# Designing a minibinder against thioredoxin

The target is thioredoxin from Syntrophobacteraceae.

Target sequence: MLRSIVQDSFIIQCSQCGVKNRIPRSRAGEKAVCGKCRAPLHFTAAYPQHPVDADDRTFEAEVIRFAGPVLVLFWARWCGHCRVLLPLVDELSSEYSGRIKFIKVDLDKSPALASQYQVQSVPTMLVFKNGRLVNRLLGALPKDQIVQHLRALL

Starting binder: SIDIEALAEFFKRIRERLFRFLEREFERWRRENPGASPEEAQRVLDFQESIMNMVWREQMRILNLVKQQ

A model of the two together, with the target as the first chain:
Amino acid sequence: MLRSIVQDSFIIQCSQCGVKNRIPRSRAGEKAVCGKCRAPLHFTAAYPQHPVDADDRTFEAEVIRFAGPVLVLFWARWCGHCRVLLPLVDELSSEYSGRIKFIKVDLDKSPALASQYQVQSVPTMLVFKNGRLVNRLLGALPKDQIVQHLRALL
Amino acid sequence: SIDIEALAEFFKRIRERLFRFLEREFERWRRENPGASPEEAQRVLDFQESIMNMVWREQMRILNLVKQQ
């Protein structure tokens, strides 16, 4: 029982009283309250106005524990097509502010994430909803195709 | 036993050196082909990028095999 609970849950620190709350992974993205003070627990920290850089150390907090849709762009300095996609992701982050969180992961700085998600080339975009991988987009897609996938996510 | 973090860092250094080499090779190609169109230059860059992706894939394959041991 305890091993199953720990394996399937997240720990979220209450912003009001500081108490750590264990929330089942199946409830990621749902409204929850602190067990001690009953203040709302926020998986959904405010959507950033710009893409967030994440790496092996921060990915769990920025993507998996975020309640809502997340688009993750894996990129590398040596990737010419990524130079076109990076400003496009900046543009989409502004356009979808409040609805979709955008993350950039530098492949060269994040080998554990690349291994975990089997990122075999860049650019690659991974789409998460409530901490769960729901789509994988390979290569440099035109903006209209990316938008089509984003609209289906909402 | 193999230190996976050290191997990944070694592989990263190889990618960095290869990329710098390819940058120099593209600059040499550009000097040798001053009349080349933007499209021709892009094809050279795309080929170099495919080399980098191939090296990445192989290095990741090796890291995953070592990790499984």
């Amino acid at each position: 029982m305890l091993r199953s609970i720990v394996q399937d849950s997240f720990i979220i620190q209450c912003s009001q009283c500081g108490v750590k709350n264990r929330i089942p992974r199946s409830r990621a993205g749902e409204k929850a309250v602190c067990g001690k003070c009953r203040a709302p627990l926020h998986f959904t920290a405010a959507y950033p106005q710009h893409p967030v850089d994440a790496d092996d150390r921060t990915f769990e907090a920025e993507v998996i524990r975020f309640a809502g849709p997340v688009l993750v762009l894996f990129w590398a300095r040596w990737c010419g097509h990524c130079r076109v996609l990076l400003p496009l992701v900046d543009e989409l982050s502004s356009e979808y502010s409040g609805r979709i969180k955008f993350i950039k992961v530098d492949l060269d700085k994040s080998p554990a994430l690349a291994s975990q998600y089997q990122v075999q080339s860049v650019p690659t975009m991974l789409v998460f909803k409530n901490g769960r991988l729901v789509n994988r987009l390979l290569g440099a897609l035109p903006k209209d195709q990316i938008v089509q996938h984003l609209r289906a996510l909402l | 036993s193999i230190d996976i973090e050290a191997l990944a860092e070694f592989f990263k250094r190889i990618r960095e050196r290869l990329f710098r080499f390819l940058e120099r090779e593209f600059e040499r190609w550009r000097r040798e082909n001053p009349g080349a169109s933007p499209e021709e230059a892009q094809r050279v860059l795309d080929f170099q990028e495919s080399i980098m992706n191939m090296v990445w894939r192989e290095q990741m394959r090796i890291l995953n095999l070592v990790k499984q041991q």

All structures and binding outcomes here are predictions from modelled interfaces, not measurements.

## Helix 1 and the target's Arg77, Trp78 and Asp108

The first variant carries Arg15Leu and Phe19Ile in the binder's helix 1. Its predicted affinity is far lower than that of the parent, meaning the best design so far. In the parent, Arg15 forms a salt bridge with target Asp108, while Phe19 rests against target Arg77 and Trp78. The variant cannot be placed reliably on the target, plausibly because it gives up both a complementary charge and a broad aromatic face.

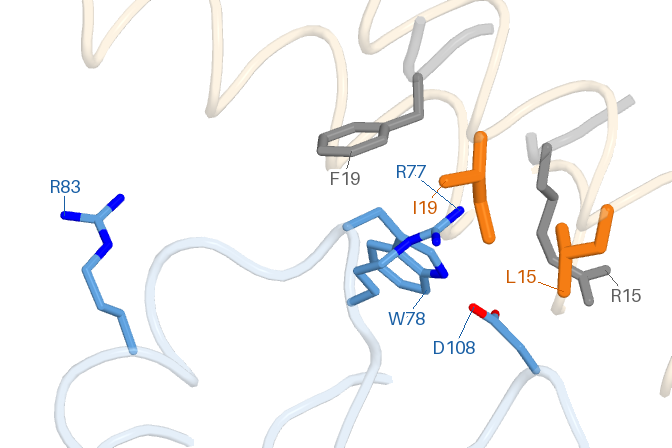
Arg15Leu and Phe19Ile near target Arg77, Trp78 and Asp108, with old side chains gray, new ones orange and target residues blue. Each close-up shows one of several predicted models, with close polar atoms joined by dashes; the description keeps to bonds found in a majority of the models.

Arg15Tyr with Phe19Met is computed to be strongly unfavorable. Again no dependable binding mode emerges. Both replacements are sizeable, but tyrosine has no positive charge for target Asp108 and methionine has no ring for target Trp78, so bulk alone seems insufficient.

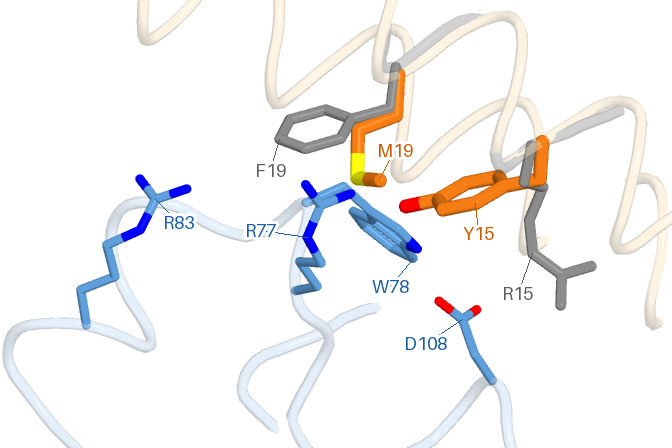
Arg15Tyr and Phe19Met laid onto the parent's pose, beside target Arg77, Trp78 and Asp108.

## Both helices around the target's Trp78

Combining Lys12Arg in helix 1 with Met52Phe in helix 2 lowers predicted affinity sharply. Arg12 lies against target Asp108, which lysine only grazes, and Phe52 meets target Trp78 as methionine does. However, binder Glu49 loses its packing against target Cys79 and His81 and its hydrogen bond to the His81 backbone. The rigid ring may displace this stretch of helix 2, although neither mutation is tested alone.

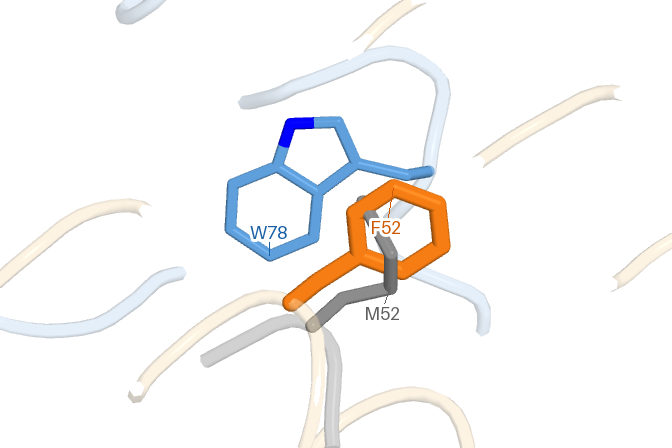
Met52Phe beside target Trp78.

With Asn53Phe and Lys67Leu, both in helix 2, predicted affinity is lower. Asn53 sits against target Trp78 and Ser121 and hydrogen-bonds to the backbone of target Val122. Phenylalanine touches all of these, but its ring cannot make that bond. Binder Glu49 and Trp56 also lose their bonds to the target backbone at His81 and Val119, respectively. Position 67 gives up only a faint contact with target Ser115, making position 53 the likelier cause.

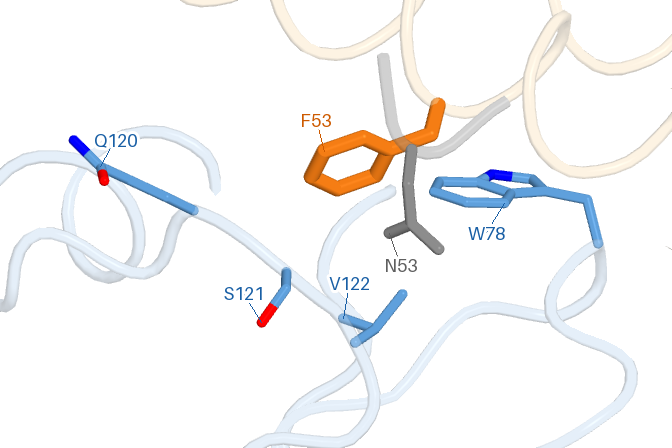
Asn53Phe among target Trp78, Gln120, Ser121 and Val122.

## Polar contacts and their surroundings

The pair Arg15Met and Asn64Gln is computed to be very unfavorable. Methionine keeps much of arginine's length but lacks the charge that pairs with target Asp108. In helix 2, glutamine lengthens the side chain that hydrogen-bonds to target Ser115. The modelled complex is too uncertain to show which change matters more.

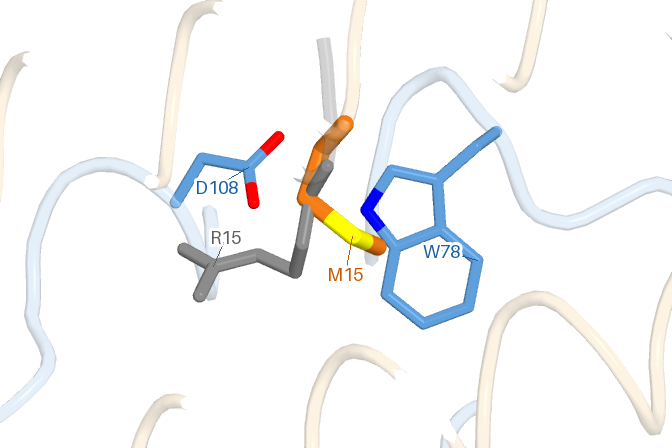
Arg15Met with target Trp78 and Asp108.

Predicted affinity is far lower for Arg15Lys with Phe19Tyr. These substitutions are conservative, yet the binder finds no convincing placement. Lysine may not reproduce the geometry of arginine's forked tip at target Asp108, or tyrosine's hydroxyl may fit poorly beside target Arg77 and Trp78.

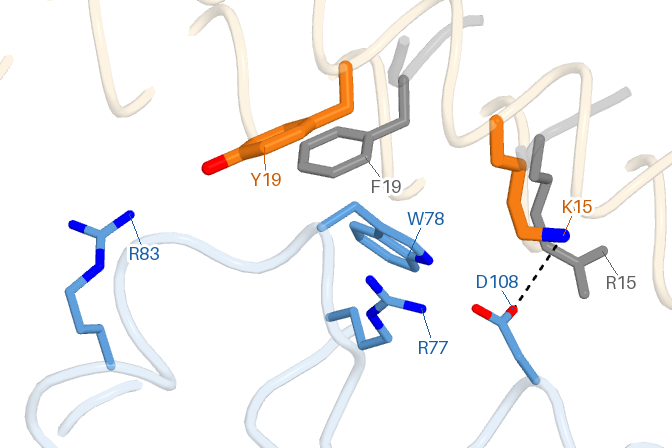
Arg15Lys and Phe19Tyr near target Arg77, Trp78 and Asp108.

A variant with Arg15Phe and Glu49Asp has much lower predicted affinity. Phe15 trades the salt bridge for contact with target Trp78. The shorter Asp49, in helix 2, still bonds to the backbone of target Gly80 and His81 but misses the hydrogen bond to the His81 side chain. Binder Trp56 and Met60 lose contacts too. New ones appear, including a salt bridge from binder Glu16 to target Arg77, but they apparently do not compensate.

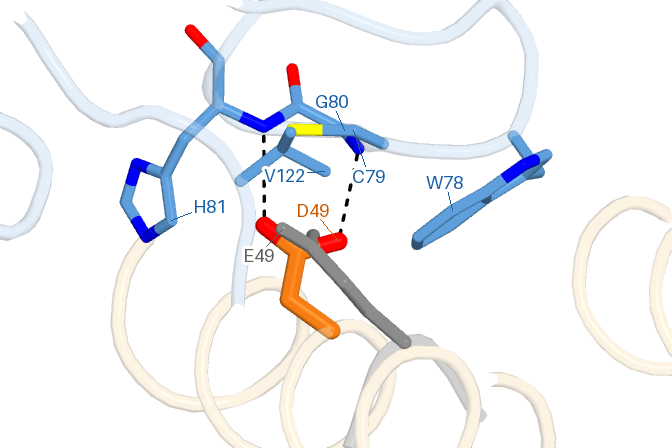
Glu49Asp beside target Cys79, Gly80 and His81.

Together, Phe19His and Asn53Phe are computed to be unfavorable. His19 keeps contact with target Trp78 but not Arg77, and Phe53 again forfeits the bond to target Val122. Binder Glu49 and Trp56 suffer the same losses as in the earlier Phe53 variant, which suggests that this ring disturbs its neighbours along the helix.

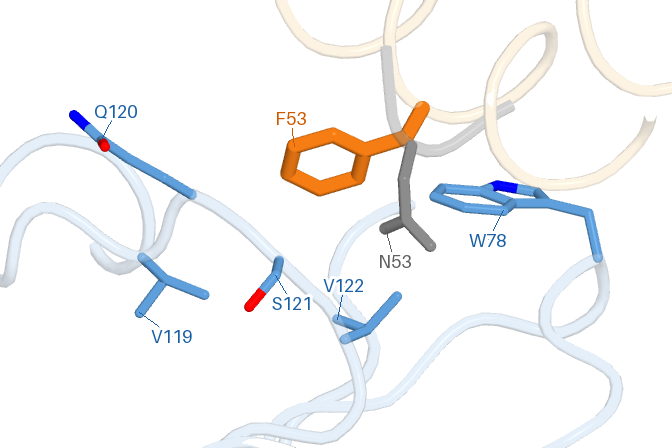
Asn53Phe with target Trp78 and the stretch from Val119 to Val122.

The single mutation Phe21Lys leaves predicted affinity about the same. Neither side chain at this helix 1 position makes lasting contact with the target, which probably explains why such different chemistry is tolerated. The mutation is not kept.

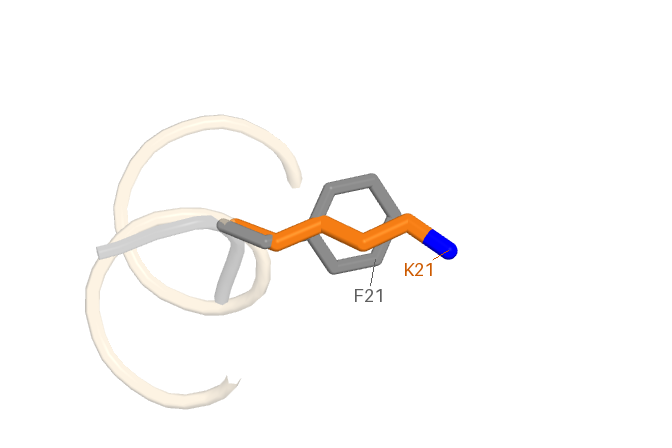
Phe21Lys, with no target residue close enough to be drawn.

For Phe19Glu with Arg57Asn, predicted affinity falls steeply, and no trustworthy complex is modelled. Glutamate could in principle pair with target Arg77, but it removes the hydrophobic surface facing target Trp78. In helix 2, asparagine may be too short to keep Arg57's contact with target Gln120. The starting design remains the parent.

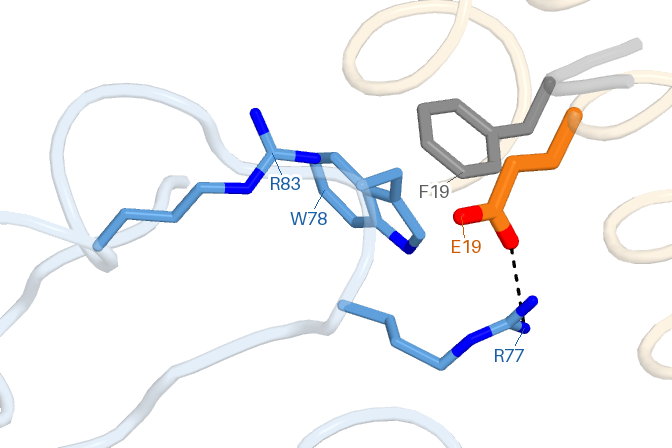
Phe19Glu near target Arg77, Trp78 and Arg83.

## Helix 2 along the target's Gln118 to Val122 loop

Asn53Gln, on its own, is computed to be favorable, and this variant becomes the parent. Glutamine preserves the contacts with target Trp78 and Ser121 and the hydrogen bond to the Val122 backbone. Nearby, binder Trp56 now leans on target Val119 instead of bonding to its backbone. The extra methylene may let the amide hold its bond while the helix settles more comfortably.

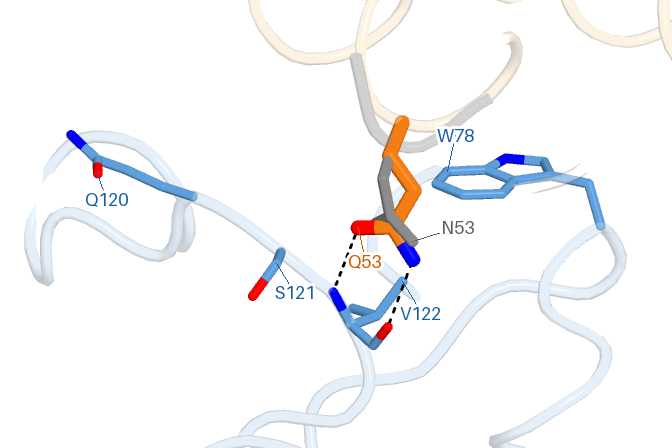
Asn53Gln among target Trp78, Gln120, Ser121 and Val122.

Adding Glu5Asn and Trp56Leu gives higher predicted affinity, and both are carried forward. Leu56 retains contact with target Trp78, Leu107 and Gln120, leaves Ala114 and Val119, and reaches Ser121. In helix 1, Asn5 brushes target Ala112, whereas Glu5 has no stable partner.

Elsewhere, binder Lys12 meets target Pro111 and binder Glu23 forms a salt bridge with target Arg77, while binder Glu49 and Arg57 lose contacts with target His81 and Gln120, respectively. A smaller hydrophobic residue at 56 may let the helices seat differently, though the gain cannot be assigned to either mutation alone.

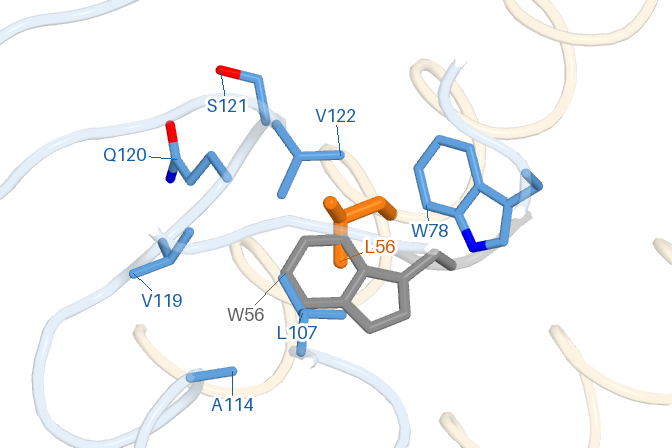
Trp56Leu surrounded by target Trp78, Leu107, Ala114 and Val119 to Val122.

Gln53Asn with Arg61Gln has lower predicted affinity than this new parent. The restored asparagine still bonds to target Val122, and either residue at 61 only skims target Gln120. Binder Glu49 recovers its contacts with target His81, and Arg57 gains a backbone bond to target Gln120. But binder Lys12 leaves target Pro111, and binder Asn64 and Lys67 lose the parent's hydrogen bonds to target Gln118 and Ser115. This agrees with a preference for glutamine at 53, although Arg61Gln may contribute.

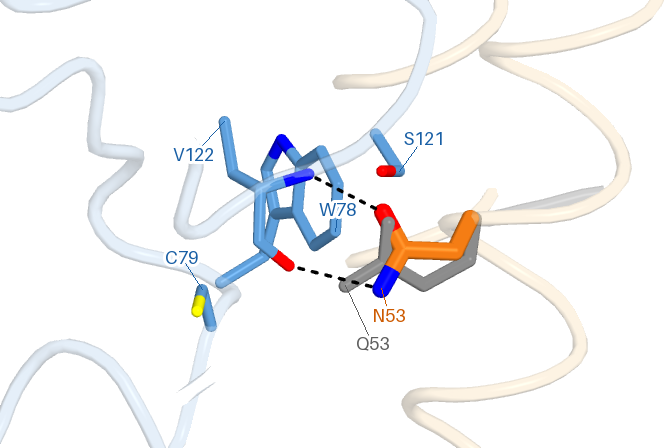
Gln53Asn with target Trp78, Cys79, Ser121 and Val122.

## The rim near the target's Asp108, Pro111 and Ala112

The combination of Glu16Lys and Arg61Tyr is computed to be unfavorable. Glu16 only grazes target Asp108, as Arg61 does target Gln120, and neither replacement holds a contact. Thus the lysine gains no salt bridge from the nearby acid. These small differences do not explain the outcome.

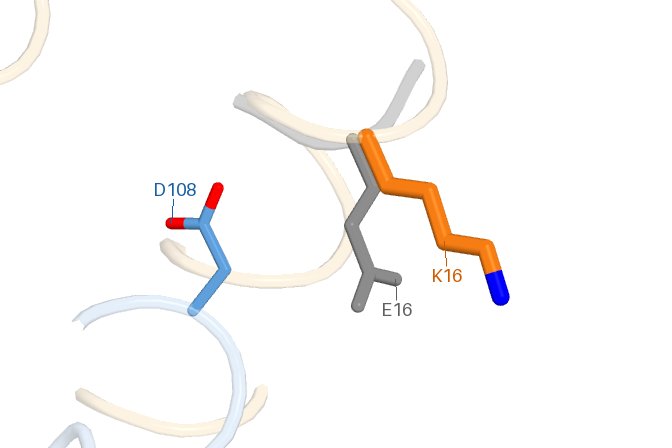
Glu16Lys near target Asp108.

Asn5Trp lowers predicted affinity. Tryptophan makes fuller contact with target Ala112, but binder Lys12 loses target Pro111 and binder Asn64 loses its bond to target Gln118. A bulky group at the rim may gain local packing at the expense of the overall fit.

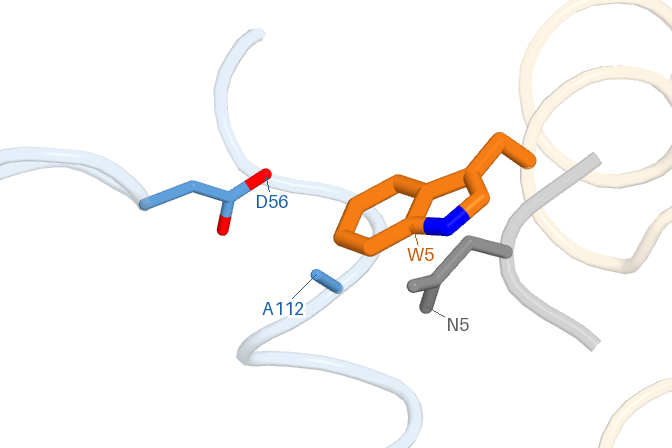
Asn5Trp beside target Asp56 and Ala112.

With Glu9Arg and Lys12Ala in helix 1, predicted affinity is higher, and both mutations are kept. Arg9 lies against target Pro111, which glutamate hardly reaches. Ala12 also contacts that proline but gives up lysine's contact with target Asp108, and the salt bridge from binder Glu23 to target Arg77 disappears. A small methyl group beside arginine's long chain may fit the proline ring more closely, but their separate contributions are unknown.

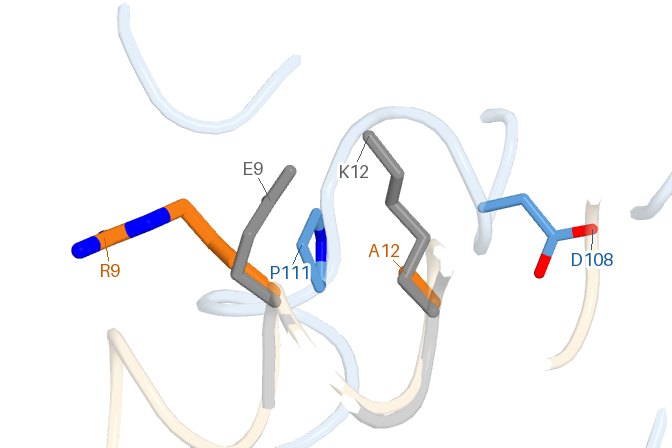
Glu9Arg and Lys12Ala with target Asp108 and Pro111.

## The interface as a whole

This last variant is the best overall, with far higher predicted affinity than the start. It carries Glu5Asn, Glu9Arg, Lys12Ala, Asn53Gln and Trp56Leu.

Final binder: SIDINALARFFARIRERLFRFLEREFERWRRENPGASPEEAQRVLDFQESIMQMVLREQMRILNLVKQQ

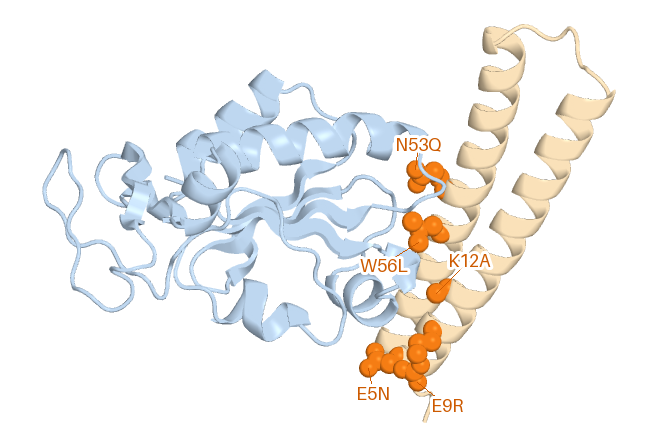
The final complex, with the target pale blue, the binder pale orange and side chains that differ from the start as orange spheres.

The predictions favor a binder that surrounds target Trp78 with an aromatic Phe19, a flexible Met52, Gln53 and a compact hydrophobic Leu56. Position 53 is best served by an amide that reaches the backbone of target Val122, and glutamine there is the only gain shown by a single mutation.

Around this core, the favored design pairs Arg15 with target Asp108 and uses Glu49 to hydrogen-bond to target Gly80 and His81. Binder Ala8, Arg9 and Ala12 cover target Pro111. Further along helix 2, Met60 lies on target Ala114 and Gln120, Asn64 meets target Gln118, and Lys67 bonds to the backbone of target Ser115.

The predictions argue against replacing Arg15 or Phe19, shortening Glu49, or placing phenylalanine at 52 or 53, with the caution that each of these is tested only alongside another mutation. They also disfavor tryptophan at position 5, where fuller local packing comes with lost contacts elsewhere.